The target is a DUF995 domain-containing protein from Paracoccaceae, and the binder is a nanobody, numbered sequentially along the chain shown.

Target sequence: MLIRTLILLALLAAPAPAQPPMSAEAFDAYTRGKTLFYGFDGQPYGVEQYLDGRRVIWSFLDSDCRHGVWYEEAGQICFLYEHRSDPQCWSYFISDGRLTARFENRTDATEIYESEEIGEKMQCFTPEAGS

Starting nanobody: QVQLVETGGGLVQTGGSLRLSCKASGRTSSILSMGWFRQAPGKERDFVAKIHVIVDFTTYADSVKGRFTISRDNASNMVYLLMNNLKPEDTAVYYCAARKSEGGRYYVPEKYDYWGQGTQVTVSS

Backbone model:
């Protein structure tokens, strides 16, 4: 029996090549019309509602919501929220059918990931937040 | 385990300014936000301000908005509260607080995992 050939092929498998970040078109197609939950280090991070026209509503699941837009710049997906003059830029990837993202405003390789809904719903104080 | 230490409290006249500092040490990598609460004599701890430690989003209590500014220095794990135009009703013990999760209401003290020992701020008339 030549079971050794199968084991040897598995041991010699090269690591998968690094994937490029998602384009704006791919990110829009994935996110448009969805409400996505994100985790960090095994804990809830926040939730984002993706609206038409690349508009977003973000909450840290803390009863406060922030309206913004996203756009692509330098291969990154950047978010600009009301009351801020600085964007937050991320590189997004698909892994096992879900988003992962690396924060690009710092070099510390902070990552968030698309998570399951964690029992708390997005809540906002404005009448328009729910649609 | 995280330790929080406040400094910068003191006595100041109405209309004056103070800057509080909070140093976080220990296993700080799991913290998502830090902030300040205050407790006046005979009252509950009230929310003052919060900053998210990854993206620096800030939230303020209505009573301090426009007068107080929260900021942080990522390299030093420091959070600051700049208090301008101080009023006698700002007199309280100010507590630094930190949380590992953003779930739940940010103004509820029981949602915070770590607390400092507090620093007294007294605003004289």
């Amino acid at each position: 029996m030549l079971i050794r050939t199968l084991i040897l092929l598995a041991l010699l498998a090269a690591p998968a090549p690094a994937q490029p970040p998602m384009s704006a078109e791919a990110f829009d197609a994935y996110t448009r019309g969805k409400t996505l939950f994100y985790g960090f280090d095994g804990q809830p991070y926040g939730v984002e509602q993706y609206l038409d026209g690349r508009r977003v509503i973000w909450s840290f699941l803390d009863s406060d919501c922030r309206h913004g837009v996203w756009y692509e710049e330098a291969g990154q997906i950047c978010f600009l929220y009301e009351h801020r003059s600085d964007p937050q830029c991320w590189s997004y990837f698909i892994s096992d059918g879900r988003l992962t993202a690396r924060f690009e405003n710092r070099t510390d390789a902070t990552e968030i990931y698309e998570s399951e809904e964690i029992g708390e719903k997005m809540q906002c104080f404005t009448p328009e937040a729910g649609s | 385990q995280v330790q929080l230490v406040e400094t910068g409290g003191g006595l100041v006249q109405t209309g004056g300014s103070l800057r509080l500092s909070c140093k976080a040490s220990g296993r700080t990598s799991s913290i998502l936000s830090m902030g300040w609460f205050r407790q006046a004599p005979g009252k509950e701890r009230d929310f003052v301000a919060k900053i998210h430690v990854i993206v620096d989003f800030t939230t303020y209590a209505d009573s301090v908005k426009g007068r107080f500014t929260i900021s942080r220095d990522n390299a030093s794990n420091m959070v600051y509260l700049l208090m301008n135009n101080l009023k006698p009703e700002d007199t309280a013990v100010y507590y630094c607080a930190a949380r590992k999760s953003e779930g739940g209401r940010y103004y509820v003290p029981e949602k915070y995992d770590y607390w400092g020992q507090g620093t007294q701020v007294t605003v004289s008339s």

Nothing here was measured in a laboratory: the structures are computed, and each effect is called from how favorably a structure prediction model rates the interface.

The first candidate carries Ser29Phe/Ile54Trp, one replacement in CDR1 and one in CDR2. It is compared with the baseline, meaning the best design so far, which for now is the starting nanobody. The model doesn't place that nanobody reliably on the target, so no contacts can be named for Ser29 or Ile54. The pair is expected to leave affinity about unchanged, and the baseline stays. In the new model, Trp54 lies against the target's Phe40, Tyr45, Trp90, Phe103, Thr110 and Ile112, while Phe29 only grazes Phe40 and Asp41. The broad contact of Trp54 suits a greasy patch, yet the contacts don't explain why it brings no gain.

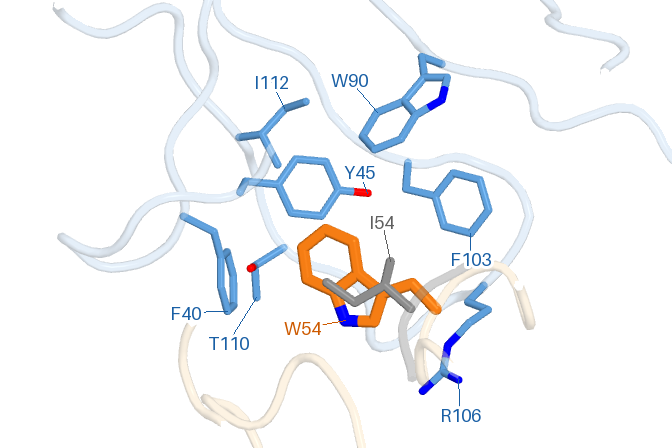
Ile54Trp in close-up, with the old side chain in gray, the new one in orange and target residues including Phe40, Tyr45, Trp90 and Phe103 in blue. Each close-up shows one of several predicted models, with close polar atoms joined by dashes; a bond that most other predictions lack is treated as absent in the text.

Next comes Phe57Ile/Thr59Lys, both in CDR2, again on the starting nanobody. One replacement trades an aromatic ring for a smaller branched chain; the other adds a positive charge. The old contacts are unknown. Together they are expected to reduce affinity, so neither is kept. The new pose is no more dependable than the old, and the effect can't be assigned to either residue.

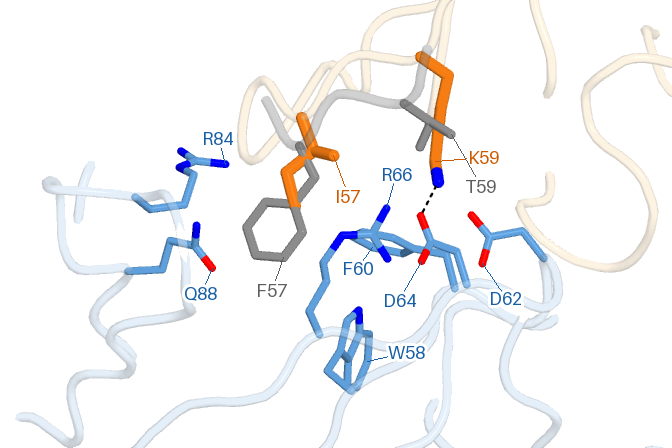
Phe57Ile and Thr59Lys, drawn with target residues including Phe60, Asp62, Arg66 and Arg84.

Ser30Gly/Ser101Asp touches CDR1 and CDR3. Glycine removes a small polar side chain and loosens the backbone, while aspartate brings in a negative charge. What the two serines touched can't be said. This candidate is expected to hurt binding, and the baseline is unchanged. With no trustworthy pose afterwards either, the contacts offer no reason.

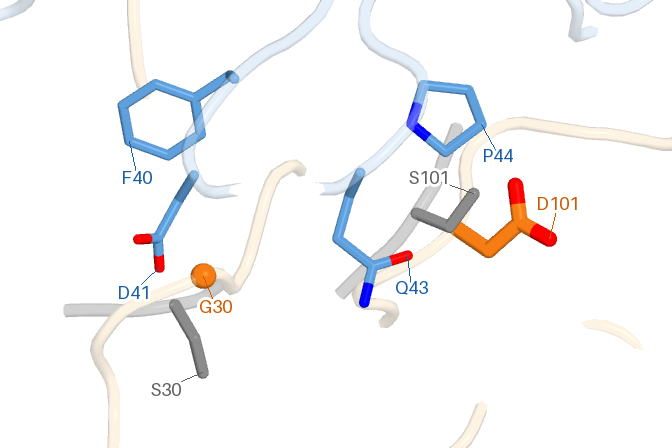
Ser30Gly and Ser101Asp, drawn with the target's Phe40, Asp41, Gln43 and Pro44.

Ile54Phe/Ser101Thr returns to two positions already seen, this time with a smaller aromatic than tryptophan at 54 and one extra methyl group at 101. The baseline still gives no reliable contacts for them. Affinity is expected to fall, and both replacements are dropped. The model finds no firm placement for this version, so the cause stays open.

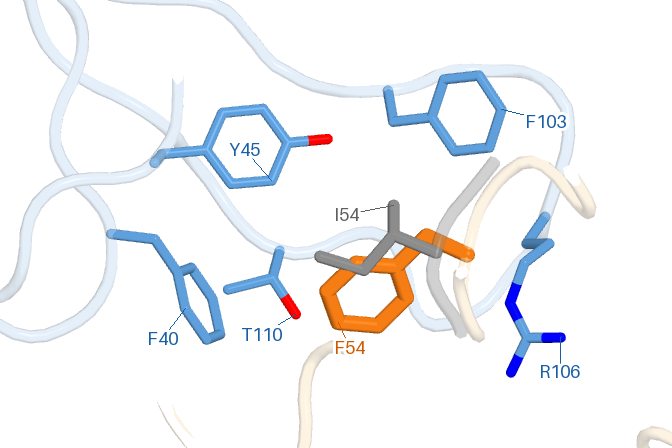
Ile54Phe, drawn with target residues including Phe40, Tyr45, Phe103 and Arg106.

Four replacements arrive together in Leu32Thr/Asp56Phe/Gly103Gln/Gly104Ala, spread over all three CDRs. Leucine becomes polar, an acid becomes aromatic, and two glycines gain side chains, one long and one tiny. Their earlier contacts are unknown. The set is expected to hurt, and the starting nanobody remains the baseline. No dependable pose emerges, and four simultaneous changes can't be untangled.

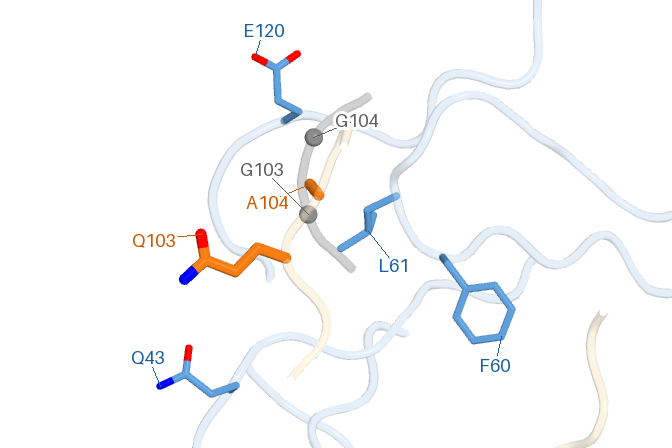
Gly103Gln and Gly104Ala, drawn with the target's Gln43, Phe60, Leu61 and Glu120.

Val55Tyr stands alone, putting a large aromatic ring with a hydroxyl in place of a compact CDR2 side chain whose contacts are not yet known. The prediction is reduced affinity, this time attributable to a single residue. The baseline holds. Tyrosine may simply be too bulky here, but without a reliable pose that is only a guess.

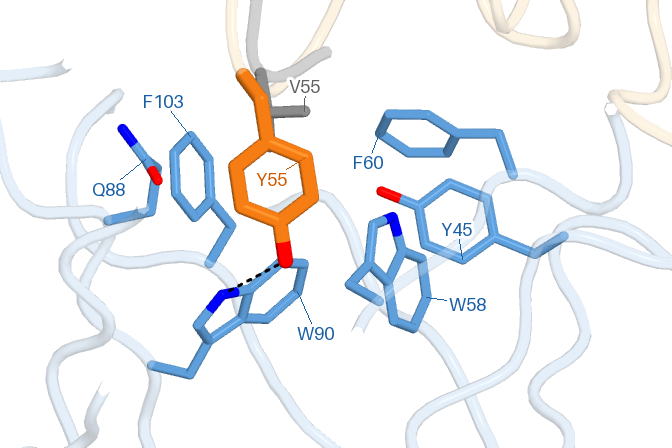
Val55Tyr, drawn with target residues including Phe60, Gln88, Trp90 and Phe103.

His52Tyr/Gly104Phe places one aromatic residue in CDR2 and another in CDR3, where glycine had no side chain at all. Neither old residue has a contact that can be trusted. The pair is expected to enhance affinity by a large margin, and both replacements pass into the new baseline. The binder now has a confident pose. Tyr52 lies on the target's Phe60, Asp62 and Arg66 and hydrogen-bonds to the last two; Phe104 packs against Phe37, Tyr38, Pro44, Leu61, Ser115 and Glu117, and its backbone bonds with that of Glu120. The likely reason is that large aromatic rings suit this mostly greasy surface, though the pair's effect can't be divided between them.

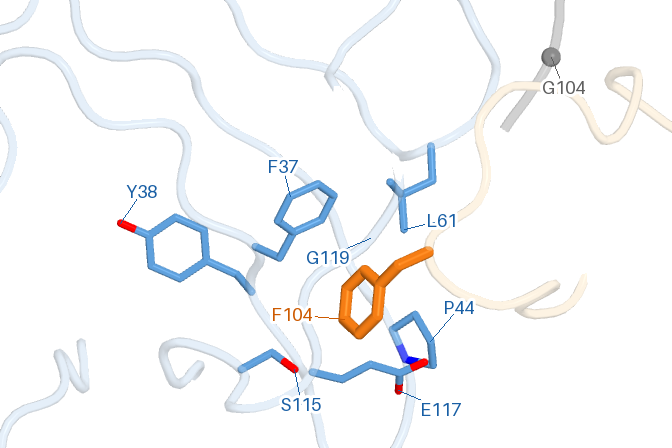
Gly104Phe, with the old binder laid onto the new pose and target residues including Phe37, Tyr38, Pro44 and Leu61.

Phe104Ser/Arg105Met works on the same CDR3 stretch. In the baseline, Phe104 makes the contacts just described, and Arg105 lightly touches the target's Leu61 and Glu120. The candidate is expected to reduce affinity, and the baseline keeps Phe104 and Arg105. Ser104 retains only a slight touch on Pro44, and Met105 brushes Pro44 and Ser115. New hydrogen bonds from Tyr107 to Ser63 and from the backbone of Val108 to that of Leu61 don't make up for it. Serine is probably too small and polar to replace the lost ring contacts.

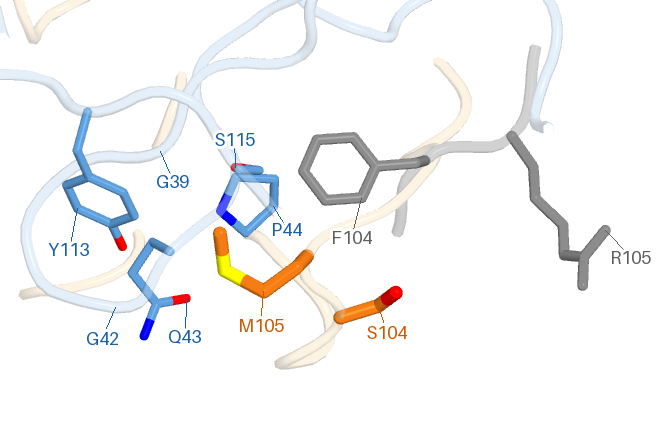
Phe104Ser and Arg105Met, with the old binder laid onto the new pose and target residues including Gln43, Pro44 and Ser115.

With Phe57Tyr/Tyr106Arg, one aromatic gains a hydroxyl and another gives way to a long, charged chain. Phe57 sits on the target's Phe60, Arg66 and Arg84; Tyr106 covers Val47, Leu61, Met122 and Gln123. This combination is expected to hurt, so both originals stay. Tyr57 keeps all its partners, whereas Arg106 keeps only Leu61, and Tyr52 loses its packing on Asp62. The reduced contact at 106 is a plausible cause, but the pair doesn't prove it.

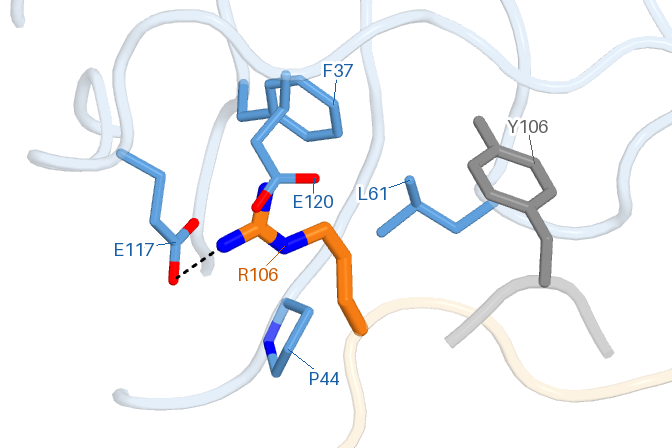
Tyr106Arg, with the old binder laid onto the new pose and target residues including Phe37, Pro44, Leu61 and Glu120.

Ile54Pro is a single replacement in CDR2. Ile54 rests on the target's Phe40 and Tyr45, while its backbone hydrogen-bonds to Arg106. Proline is expected to enhance affinity, and it joins the baseline. Pro54 keeps all of that and adds contact with Thr110. Nearby, the backbone of Val55 gains a bond to Arg106, though Val55 moves off Phe60 and Gln88. Proline's rigidity may help hold the loop in a suitable shape.

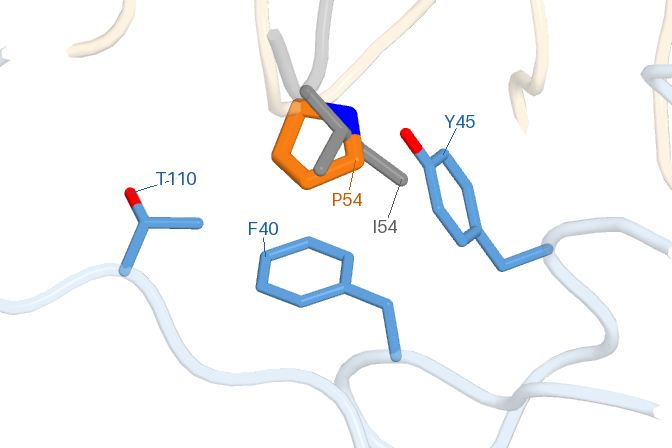
Ile54Pro, drawn with the target's Phe40, Tyr45 and Thr110.

Tyr52Asn/Pro54Leu alters two residues of the new baseline. Tyr52 packs on the target's Phe60, Asp62 and Arg66, with hydrogen bonds to the latter two; Pro54 has the contacts given above. The expected loss of affinity is large, and neither replacement is kept. The confident pose disappears. Asparagine can form hydrogen bonds but has no ring to lay on Phe60, which may be part of the problem; leucine's share is unknown.

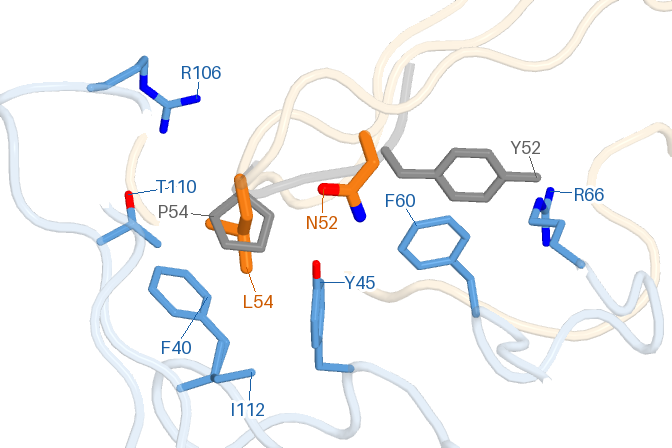
Tyr52Asn and Pro54Leu, drawn with target residues including Phe40, Tyr45, Phe60 and Arg66.

Val55Thr/Ser101Thr/Gly103Ser/Val108Ser makes small changes in CDR2 and CDR3. Val55 packs on the target's Trp90 and Phe103, with its backbone bonded to Arg106. Ser101 grazes Gln43 and Pro44, Gly103 grazes Pro44 and Leu61, and Val108 has no steady contact. As a group, the four are expected to help, and all are carried forward. Thr55 holds its old contacts and adds a hydrogen bond to Gln88; Thr101 now packs on Pro44; Ser103 is little changed, and Ser108 just reaches Asp62. Threonine's hydroxyl at 55, next to a polar glutamine, offers a likely reason, but no single replacement can be credited.

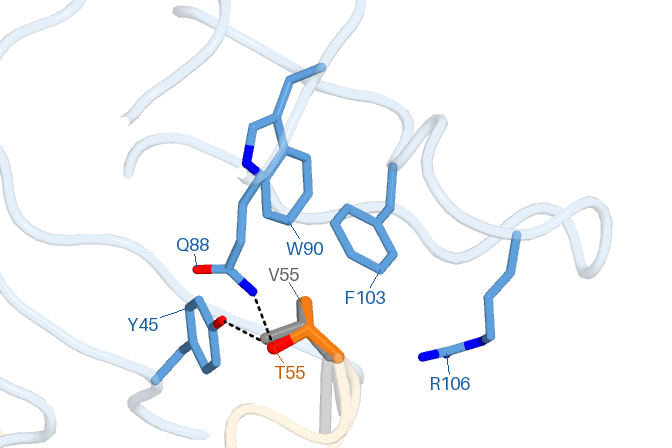
Val55Thr, drawn with target residues including Gln88, Trp90, Phe103 and Arg106.

Pro54Met/Arg99Phe/Glu102Val/Tyr106Phe is another set of four. Pro54 keeps its place on the target's Phe40, Tyr45 and Thr110. Arg99 packs on Asp62, its side chain bonding to the backbone of Phe60. Glu102 barely meets Pro44, and Tyr106 spans Val47, Leu61, Glu120, Lys121, Met122 and Gln123, its side chain bonding to the backbone of Glu120. The set is expected to hurt badly, and the baseline stands. Met54 loses Thr110, Val102 still only skims Pro44, and Phe99 and Phe106 have no steady contact. Phenylalanine can't replace arginine's charge or tyrosine's hydroxyl, which may account for part of the loss.

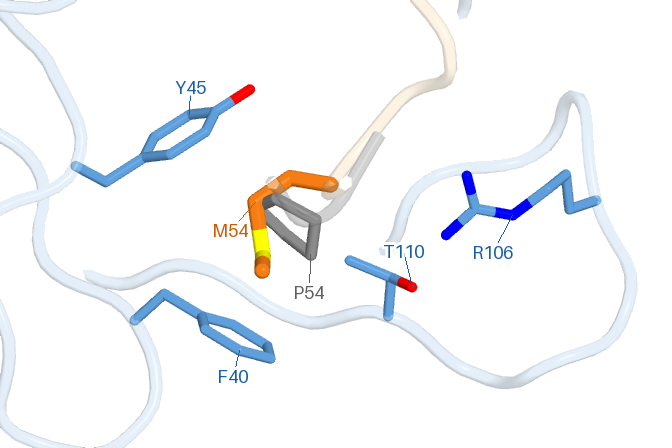
Pro54Met, drawn with the target's Phe40, Tyr45, Arg106 and Thr110.

Thr58Asn/Lys111Glu pairs a CDR2 change with a charge reversal late in CDR3. The backbone of Thr58 bonds to the target's Arg84, and Lys111 has no lasting contact. The two are expected to improve affinity, and both enter the baseline. Yet Asn58 keeps the same backbone bond, Glu111 touches nothing steadily, and a few contacts made by Leu32, Phe57 and Arg99 are lost. The contacts don't explain this gain.

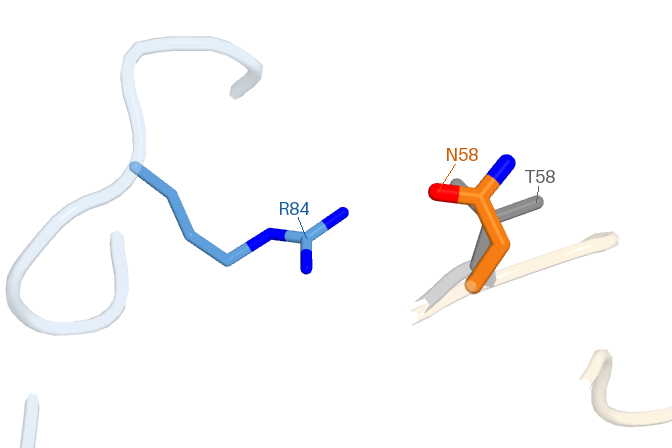
Thr58Asn, drawn with the target's Arg84.

Ser30Gln/Leu32Tyr/Asp56Ser/Phe104Leu reaches across all three CDRs. Ser30 packs on the target's Gln43, Leu32 on Phe40, and Asp56 lightly touches Arg106, while Phe104 retains its broad aromatic and greasy contacts. Affinity is expected to drop sharply, so all four are rejected. The model no longer settles on a pose. Leucine is greasy but lacks phenylalanine's flat ring, and serine lacks aspartate's charge; either could matter, and the set can't say which.

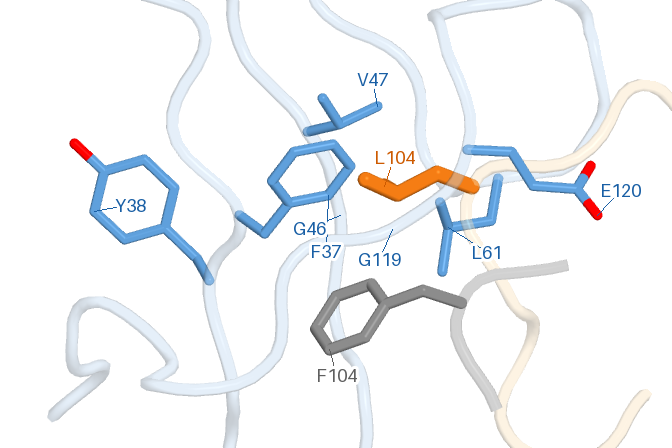
Phe104Leu, with the variant laid onto the earlier design's pose and target residues including Phe37, Tyr38, Val47 and Leu61.

Tyr106Arg now appears by itself. Tyr106 still spans the target's Val47, Leu61 and the stretch from Glu120 to Gln123, with its side-chain bond to the backbone of Glu120. Arginine is expected to reduce affinity, and tyrosine stays. Arg106 merely skims Leu61, and bonds made by Arg99 and Tyr107 vanish too. The likely reason is the loss of an aromatic surface that arginine's charged chain doesn't replace.

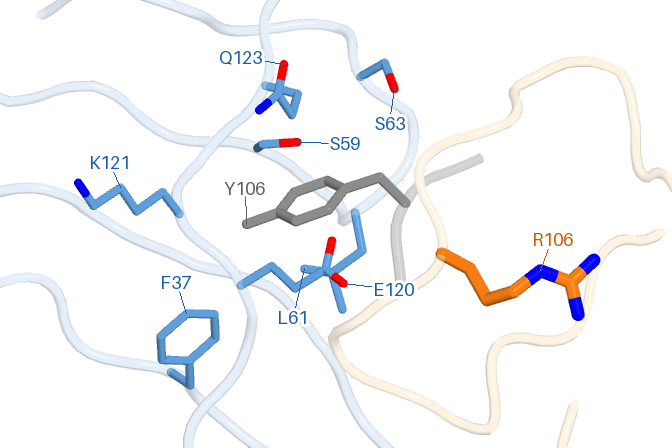
Tyr106Arg, drawn with target residues including Phe37, Leu61, Glu120 and Gln123.

Asp56Leu/Tyr107Asp removes one acid and introduces another. Asp56 grazes the target's Arg106, and the backbone of Tyr107 bonds to Leu61 and Ser63. The pair is expected to hurt severely, leaving the baseline as it was. Leu56 actually packs on Arg106, but Asp107 has no steady contact, and Phe104 loses Phe37 and Tyr38. The small, charged Asp107 may disturb this part of CDR3, although Leu56 can't be cleared.

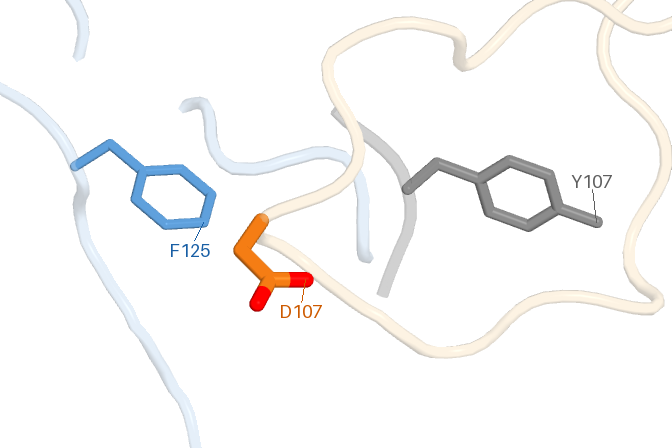
Tyr107Asp, with the old binder laid onto the new pose and the target's Phe125.

The overall best is therefore the baseline set by Thr58Asn/Lys111Glu. It also carries His52Tyr, Ile54Pro, Val55Thr, Ser101Thr, Gly103Ser, Gly104Phe and Val108Ser, and is expected to bind far better than the starting nanobody.

Final nanobody: QVQLVETGGGLVQTGGSLRLSCKASGRTSSILSMGWFRQAPGKERDFVAKIYVPTDFNTYADSVKGRFTISRDNASNMVYLLMNNLKPEDTAVYYCAARKTESFRYYSPEEYDYWGQGTQVTVSS

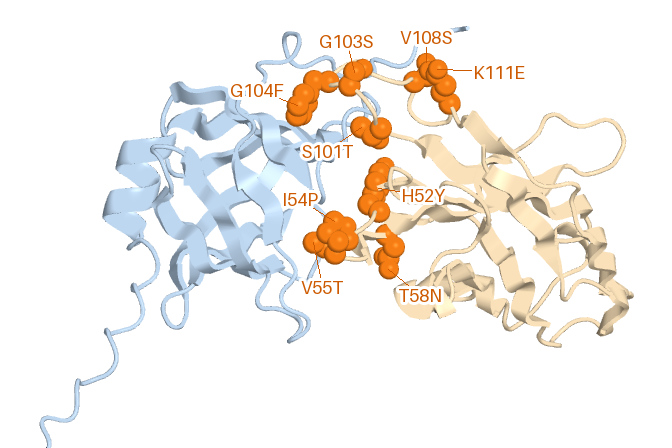
The whole final complex, with the target in pale blue, the binder in pale orange and the side chains that differ from the start as orange spheres.

For this target, the predictions favor a binder with aromatic side chains at a few key positions. Position 104 seems to want phenylalanine against the target's Phe37, Tyr38, Pro44 and Leu61; alanine, serine and leucine all appear in weaker candidates, though always with other changes. Position 52 favors tyrosine, which combines a ring for Phe60 with hydrogen bonds to Asp62 and Arg66. Tyrosine also belongs at 106, where arginine hurts even alone. Phe57 looks worth keeping, on less certain evidence.

Around these, shape and polarity matter. Proline at 54 is the best-supported choice, since it helps by itself. At 55, a compact side chain is favored: tyrosine alone hurts, while threonine, which can bond to Gln88, arrived in a helpful group. Positive charge suits the binder's Lys50 and Arg99, which face the target's acidic Asp62 and, for Lys50, Asp64 as well; Lys50 was never varied. Asp56, near the target's Arg106, is best left acidic, and Tyr107 best left alone, though neither was tested singly.

What to avoid is shrinking the key aromatics, putting charge in their place, or crowding position 55. Nor is more contact enough on its own: Trp54 touched much of the target in a candidate that gained nothing.